The target is the toxin YoeB from Shigella flexneri.

Target sequence: MKLIWSEESWDDYLYWQETDKRIVKKINELIKDTRRTPFEGKGKPEPLKHNLSGFWSRRITEEHRLVYAVTDDSLLIAACRYHY

Starting nanobody, numbered sequentially along its chain: EVQLVESGGGLVQPGGSLRLSCAASGFTISDFSMSWVRQAPGKGLEWIGKINRRGSTYYNPSLESLVTISRDNSKNTLYLQMNSLRAEDTATYYCARTILFLLEDSTRIYIVVWGQGTTVTVSS

Predicted structure:
Amino acid sequence: MKLIWSEESWDDYLYWQETDKRIVKKINELIKDTRRTPFEGKGKPEPLKHNLSGFWSRRITEEHRLVYAVTDDSLLIAACRYHY
Amino acid sequence: EVQLVESGGGLVQPGGSLRLSCAASGFTISDFSMSWVRQAPGKGLEWIGKINRRGSTYYNPSLESLVTISRDNSKNTLYLQMNSLRAEDTATYYCARTILFLLEDSTRIYIVVWGQGTTVTVSS
């Protein structure tokens, strides 16, 4: 399964690399868990609605979410900062 | 409440210029990548360009020579300058918070928040 970052999610990831490596570690854990079990597991995975229908959200912290979608061969990371 | 309100559209002659504005409320535009997109009558959405959090701009290669994106953080406002307008530039123009995937053979654009749009008509 390929890991693909949006322009926005890569900017978010770099932000965390510069500001809080504990958040980076949590994001890495969530991505690993998502690759193994895309729709259940850590961070209370929930489907998103409306403009982001087809995407899922896992909790990084109270304020921040990992937003992603799964295709047949790829994990698409849409965002990893703020709520969506 | 998050809101984007576009303005500055109207009727313009071929070869003319317009500056569109987008006032944002409920969030700070410099915290996100912000895009301009357009939709011509009967066509799909076309991504024009974006400005990222650091102020760097990126454009659709087919439009790069015709458009400039800027923002004024003190007014929480995004701008689109368009020059040398042609009939094919007739469209509704939207500012948006977007998520952009640059895939090997395509670009996928997801709109998180967008405004009502402002219509530009380039008359022949």

All structures and outcomes here are computed, not measured, and real binding may differ.

Problem: Binder Leu103, in CDR3, rests against target Ile4. What does L103F do to predicted affinity?

Solution: It leaves it about the same, so the starting design remains the parent sequence, the best so far on which each trial builds. Phe103 also reaches target Leu76, without evident benefit.

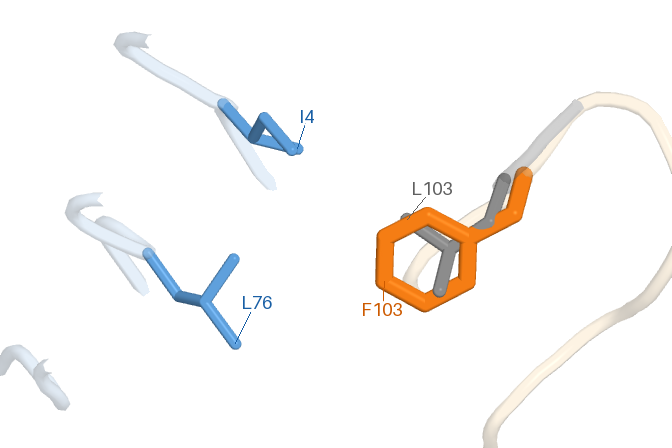
L103F beside target Ile4 and Leu76, with the old side chain gray, the new one orange and target residues blue. In every panel, a dashed line is a polar contact in that particular model; the text follows the consensus of the predictions, so the two can differ.

Problem: Binder Tyr110, in CDR3, lies against target Phe55. Is Y110W predicted to improve on the parent sequence?

Solution: No, it is a step backward and is dropped. Trp110 still meets Phe55, but binder Lys50 loses its salt bridge to target Glu8, and binder Leu103 leaves target Ile4. The larger ring may shift the binder's seating.

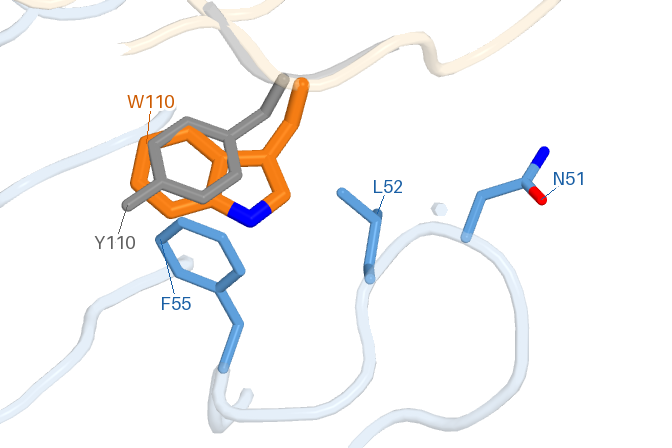
Y110W near target Asn51, Leu52 and Phe55.

Problem: Binder Arg53, in CDR2, contacts target Asp11 and pairs with Asp12, close to the target's like-charged Arg81. In CDR3, the Leu100 backbone hydrogen-bonds to target Glu7 and Glu8, while Leu103 touches target Ile4. How would binding shift with R53Q, L100K and L103F?

Solution: It is predicted to strengthen, and all three carry forward. Gln53 hydrogen-bonds to target Asp12, Lys100 keeps the backbone bonds, and Phe103 adds target Leu76. Lysine may suit the acidic surroundings, but this trial cannot apportion credit.

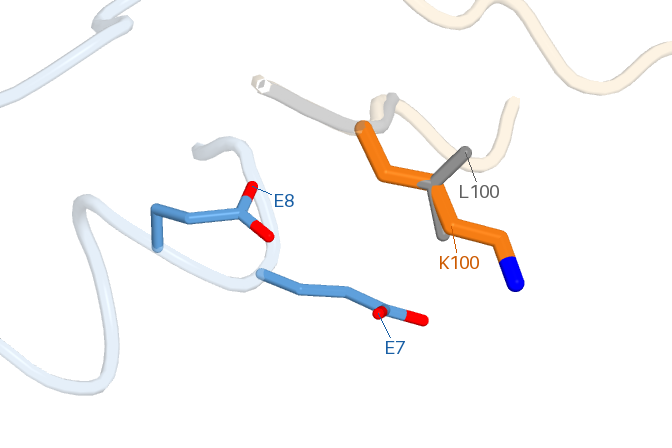
L100K beside target Glu7 and Glu8.

Problem: Binder Lys100 leans on target Glu7 besides making those backbone bonds. Is K100Y bad news for binding?

Solution: No, the prediction is slightly better, and Tyr100 joins the parent sequence. The backbone bonds persist, and new links join binder Asp31, Asn52 and Arg54 to target Arg81, Glu7 and Asp11, respectively. The benefit may therefore be indirect.

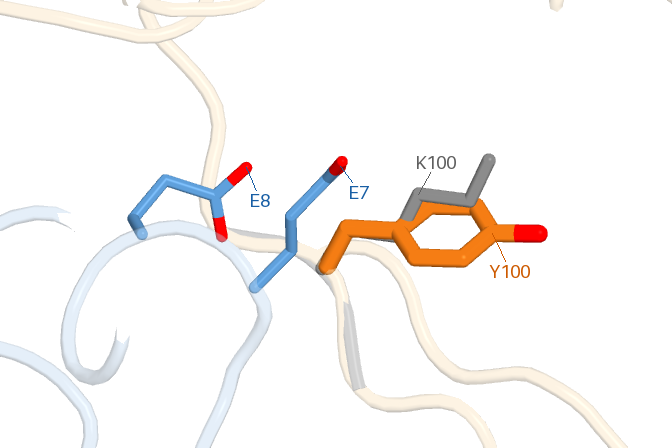
K100Y beside target Glu7 and Glu8.

Problem: Binder Gln53 touches target Asp11 and hydrogen-bonds to Asp12. What does Q53L do to affinity?

Solution: It reduces predicted affinity, so glutamine stays. Leu53 still touches Asp11, but its side chain cannot hydrogen-bond, which probably makes it a poorer partner for this acidic helix.

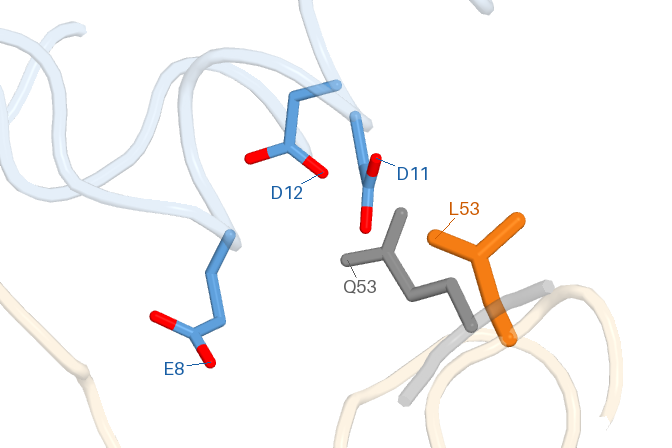
Q53L near target Glu8, Asp11 and Asp12.

Problem: Next to binder Gln53 and its bond to target Asp12, binder Arg54 forms salt bridges with target Glu7 and Asp11. Binder Tyr100 holds target Glu7 and Glu8 through its backbone. Are Q53R, R54G and Y100A together a predicted improvement?

Solution: No, they are a setback, and none is kept. Arg53 pairs with Asp12 and Ala100 preserves the backbone bonds, but Gly54 makes no lasting contact. The lost salt bridges plausibly contribute, though their effect is not isolated.

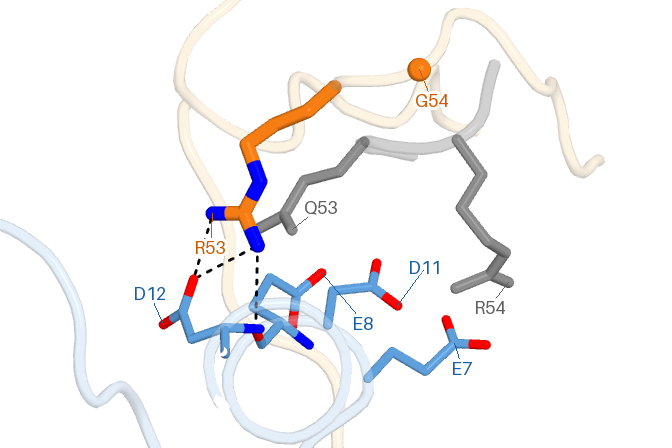
Q53R and R54G near target Glu7, Glu8, Asp11 and Asp12.

Problem: Binder Asp31, in CDR1, bonds with target Arg81 and Tyr82. Binder Arg54 bridges target Glu7 and Asp11, and Ile99, in CDR3, touches target Ala78. How would binding shift with D31W, R54K and I99Y?

Solution: It is expected to weaken greatly, and the set is discarded. Tyr99 reaches target Leu52, Val67, Ala78 and Ala79, but Trp31 merely rests on Tyr82 and Lys54 has no stable partner. The lost polar bonds may outweigh any added packing.

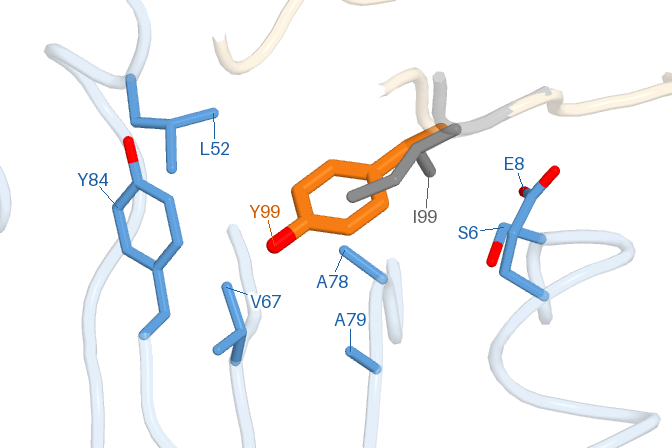
I99Y among target residues including Leu52, Val67, Ala78 and Ala79.

Problem: Binder Arg54 pairs with both Glu7 and Asp11 of the target. Is R54K alone bad news?

Solution: Yes, predicted binding weakens, so arginine stays. Lys54 keeps the charge but holds neither partner. Arginine's broad guanidinium group probably spans the two carboxylates better than lysine's single amine.

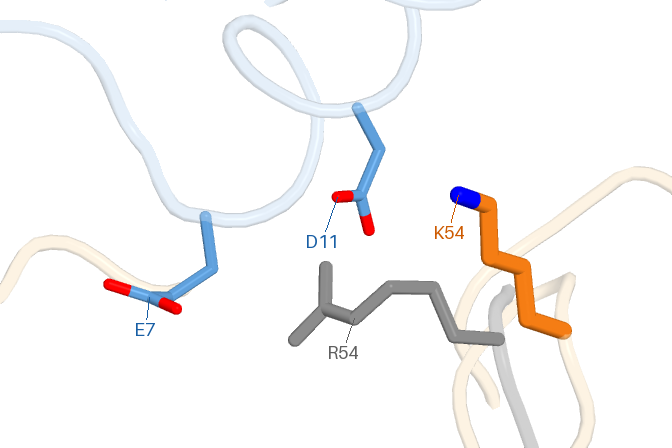
R54K near target Glu7 and Asp11.

Problem: Binder Ser33, in CDR1, touches and hydrogen-bonds to target Glu8. What does S33Y do to affinity?

Solution: It sharply reduces computed affinity and is rejected. Tyr33 contacts target Glu7, Glu8 and Asp11, but the salt bridges from binder Lys50 to Glu8 and binder Asp31 to target Arg81 disappear. The bulky ring likely crowds the polar network.

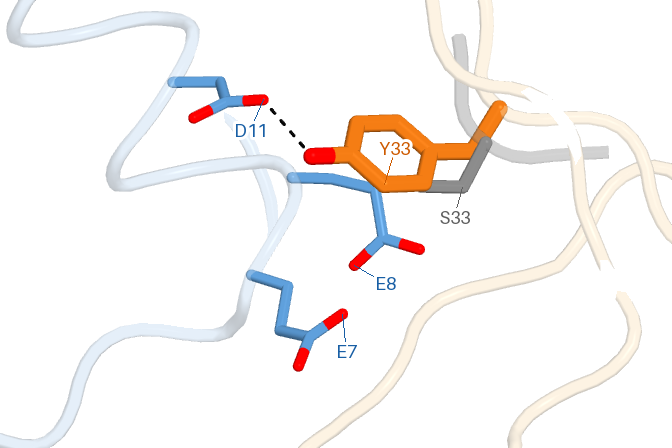
S33Y beside target Glu7, Glu8 and Asp11.

Problem: Binder Ser33 thus still bonds to target Glu8. Is S33G predicted to improve on the parent sequence?

Solution: Yes, slightly, and it is kept. Gly33 only grazes Glu8, while binder Tyr58 now touches and hydrogen-bonds to target Glu7. Removing the side chain may let neighboring residues settle against the helix.

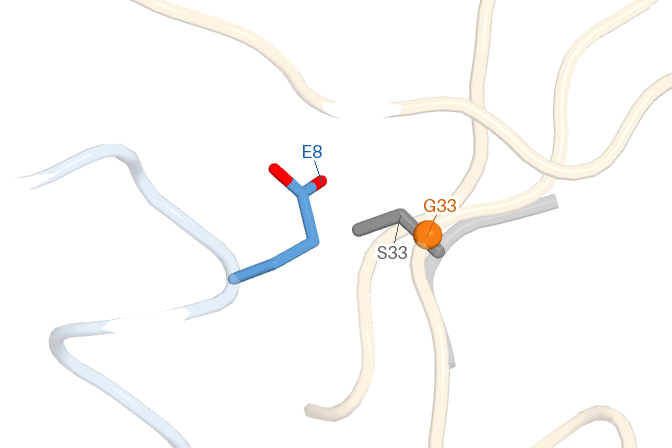
S33G beside target Glu8.

Problem: Binder Lys50, in CDR2, forms salt bridges with target Glu7 and Glu8. How would binding shift with K50N?

Solution: It is predicted to weaken, so lysine remains. Asn50 hardly reaches Glu8 and, being shorter and neutral, probably cannot replace the attraction to both glutamates.

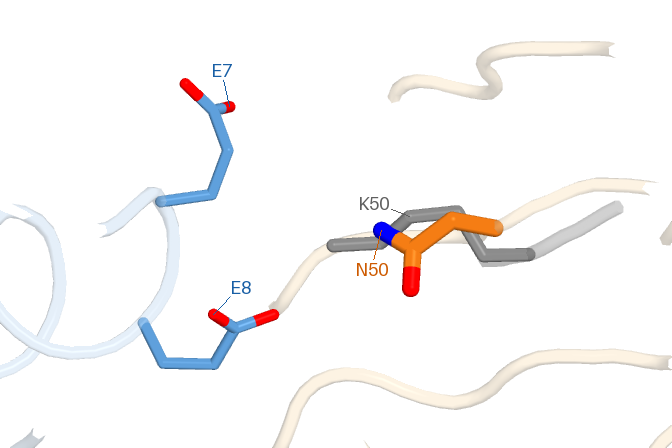
K50N near target Glu7 and Glu8.

Problem: In CDR2, Asn52 and Tyr58 hydrogen-bond to target Glu7, and Gln53 to target Asp12. Is combining N52K, Q53F and Y58N bad news?

Solution: Yes, modelled binding is far worse, and the parent sequence stands. Lys52 pairs with target Asp11, and Phe53 lies against target Asp11, Tyr15 and Arg81. However, Asn58 scarcely meets Glu7, which also loses its salt bridges to binder Lys50 and Arg54. Releasing Glu7 is a likely cost of the combination.

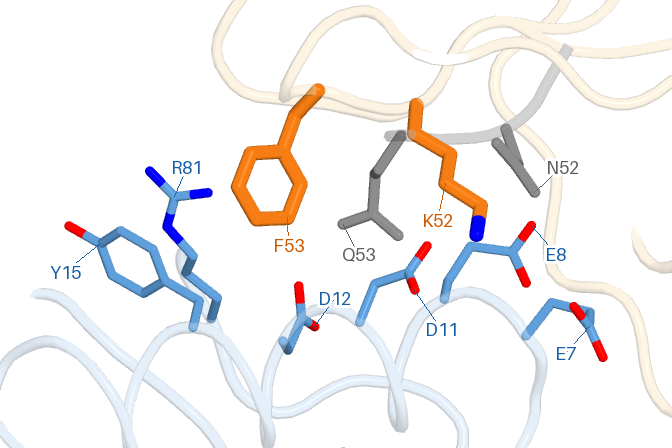
Q53F and N52K near target residues including Glu7, Asp11, Tyr15 and Arg81.

Problem: Binder Lys50 and Arg54 share target Glu7 and pair with target Glu8 and Asp11, respectively, while binder Tyr100 makes backbone bonds to both glutamates. What do K50R, R54K and Y100L do to affinity?

Solution: They greatly reduce predicted affinity and are dropped. Arg50 and Leu100 preserve their predecessors' bonds, but Lys54 holds only Asp11, and binder Tyr58 also leaves Glu7. R54K, unfavorable alone, probably explains part of the decline.

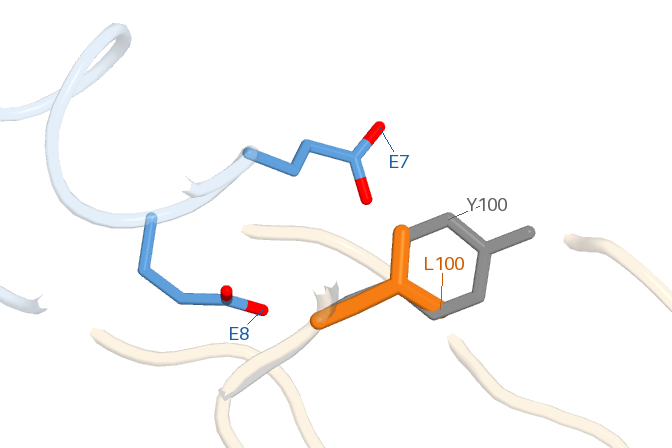
Y100L beside target Glu7 and Glu8.

Problem: Binder Gly33 skims target Glu8, binder Gln53 bonds to target Asp12, and binder Tyr110 meets target Phe55. Are G33S, Q53R and Y110F a predicted improvement?

Solution: No, they are a large step backward and are not kept. Ser33 bonds to Glu8, Arg53 pairs with Asp12 near target Arg81, and Phe110 retains Phe55. Binder Asn52 leaves target Glu7 and binder Asp31 loses its salt bridge, but the contacts do not readily explain so large a drop.

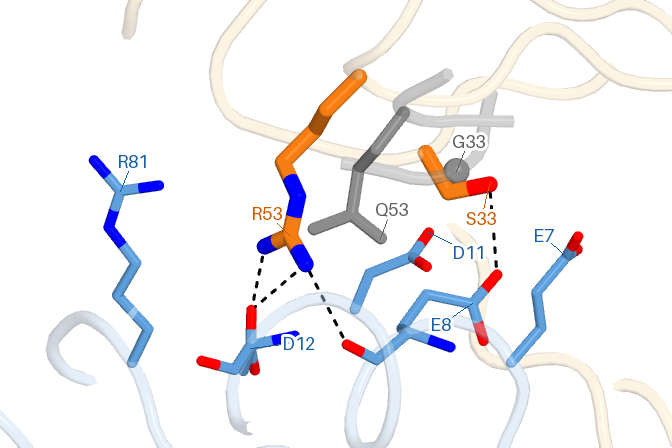
Q53R and G33S near target Glu7, Glu8, Asp11, Asp12 and Arg81.

Problem: In CDR3, Thr98 brushes target Glu8, and Phe101 nestles among target Ile4, Trp5, Ser6, Phe55, Leu76, Ile77 and Ala78. Binder Val112 contacts target Asn51, Leu52 and Tyr84. How would binding shift with T98K, F101V and V112L?

Solution: It is predicted to weaken greatly, and the mutations are rejected. The binder cannot be placed reliably, so its new contacts are unknown. Valine may underfill the site of Phe101, though either other mutation could contribute.

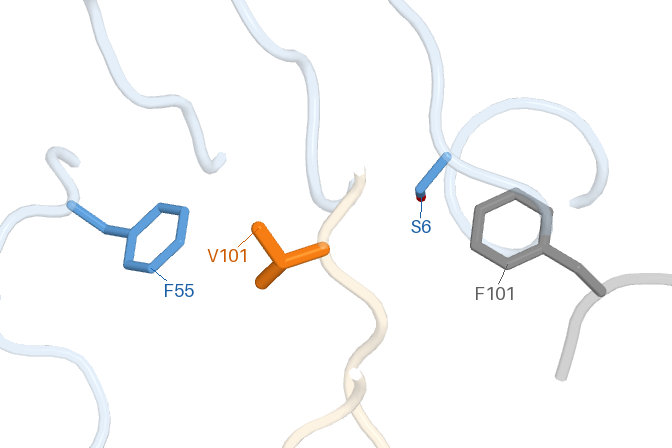
F101V near target Ser6 and Phe55, with the old binder laid onto the new pose.

Problem: Binder Gln53 rests on target Asp11 and bonds to Asp12. Is Q53R alone bad news?

Solution: No, predicted binding is about the same, and glutamine stays. Arg53 hydrogen-bonds to the Asp11 backbone and touches target Tyr15, gains perhaps offset by repulsion from target Arg81.

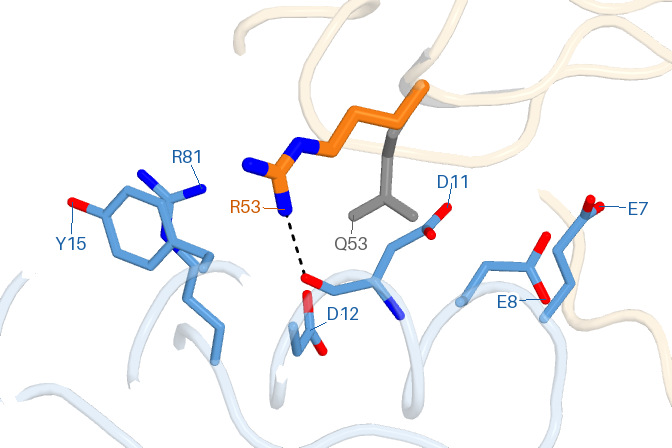
Q53R near target residues including Asp11, Asp12, Tyr15 and Arg81.

The best design overall carries S33G, R53Q, L100Y and L103F, and is predicted to bind far better than the start.

Final sequence: EVQLVESGGGLVQPGGSLRLSCAASGFTISDFGMSWVRQAPGKGLEWIGKINQRGSTYYNPSLESLVTISRDNSKNTLYLQMNSLRAEDTATYYCARTIYFLFEDSTRIYIVVWGQGTTVTVSS

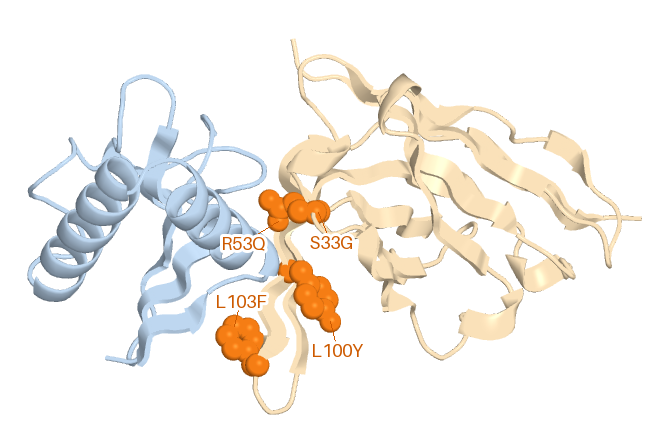
The whole final complex, with the target pale blue, the binder pale orange and side chains that differ from the start as orange spheres.

What does YoeB want from a binder? The predictions favor a charged, polar face against the target's helical Glu7, Glu8, Asp11 and Asp12. Binder Lys50 and Arg54 supply salt bridges, while Asn52, Tyr58 and glutamine or arginine at 53 supply hydrogen bonds. Binder position 100 bonds through its backbone, with tyrosine slightly ahead of lysine, and position 33 does best when tiny.

Alongside this, the favored models set binder Ile99, Phe101 and Phe103 against the target's strands, and binder Tyr110 and Val112 against its loops. Binder Asp31 engages target Arg81 and Tyr82. Several of these roles rest on modelled contacts rather than isolated mutations.

The predictions argue against tyrosine at binder position 33, tryptophan at 110, leucine at 53, a short neutral residue at 50, and even lysine at 54. Extra packing seems a poor trade when it disturbs the network around target Glu7 and Glu8.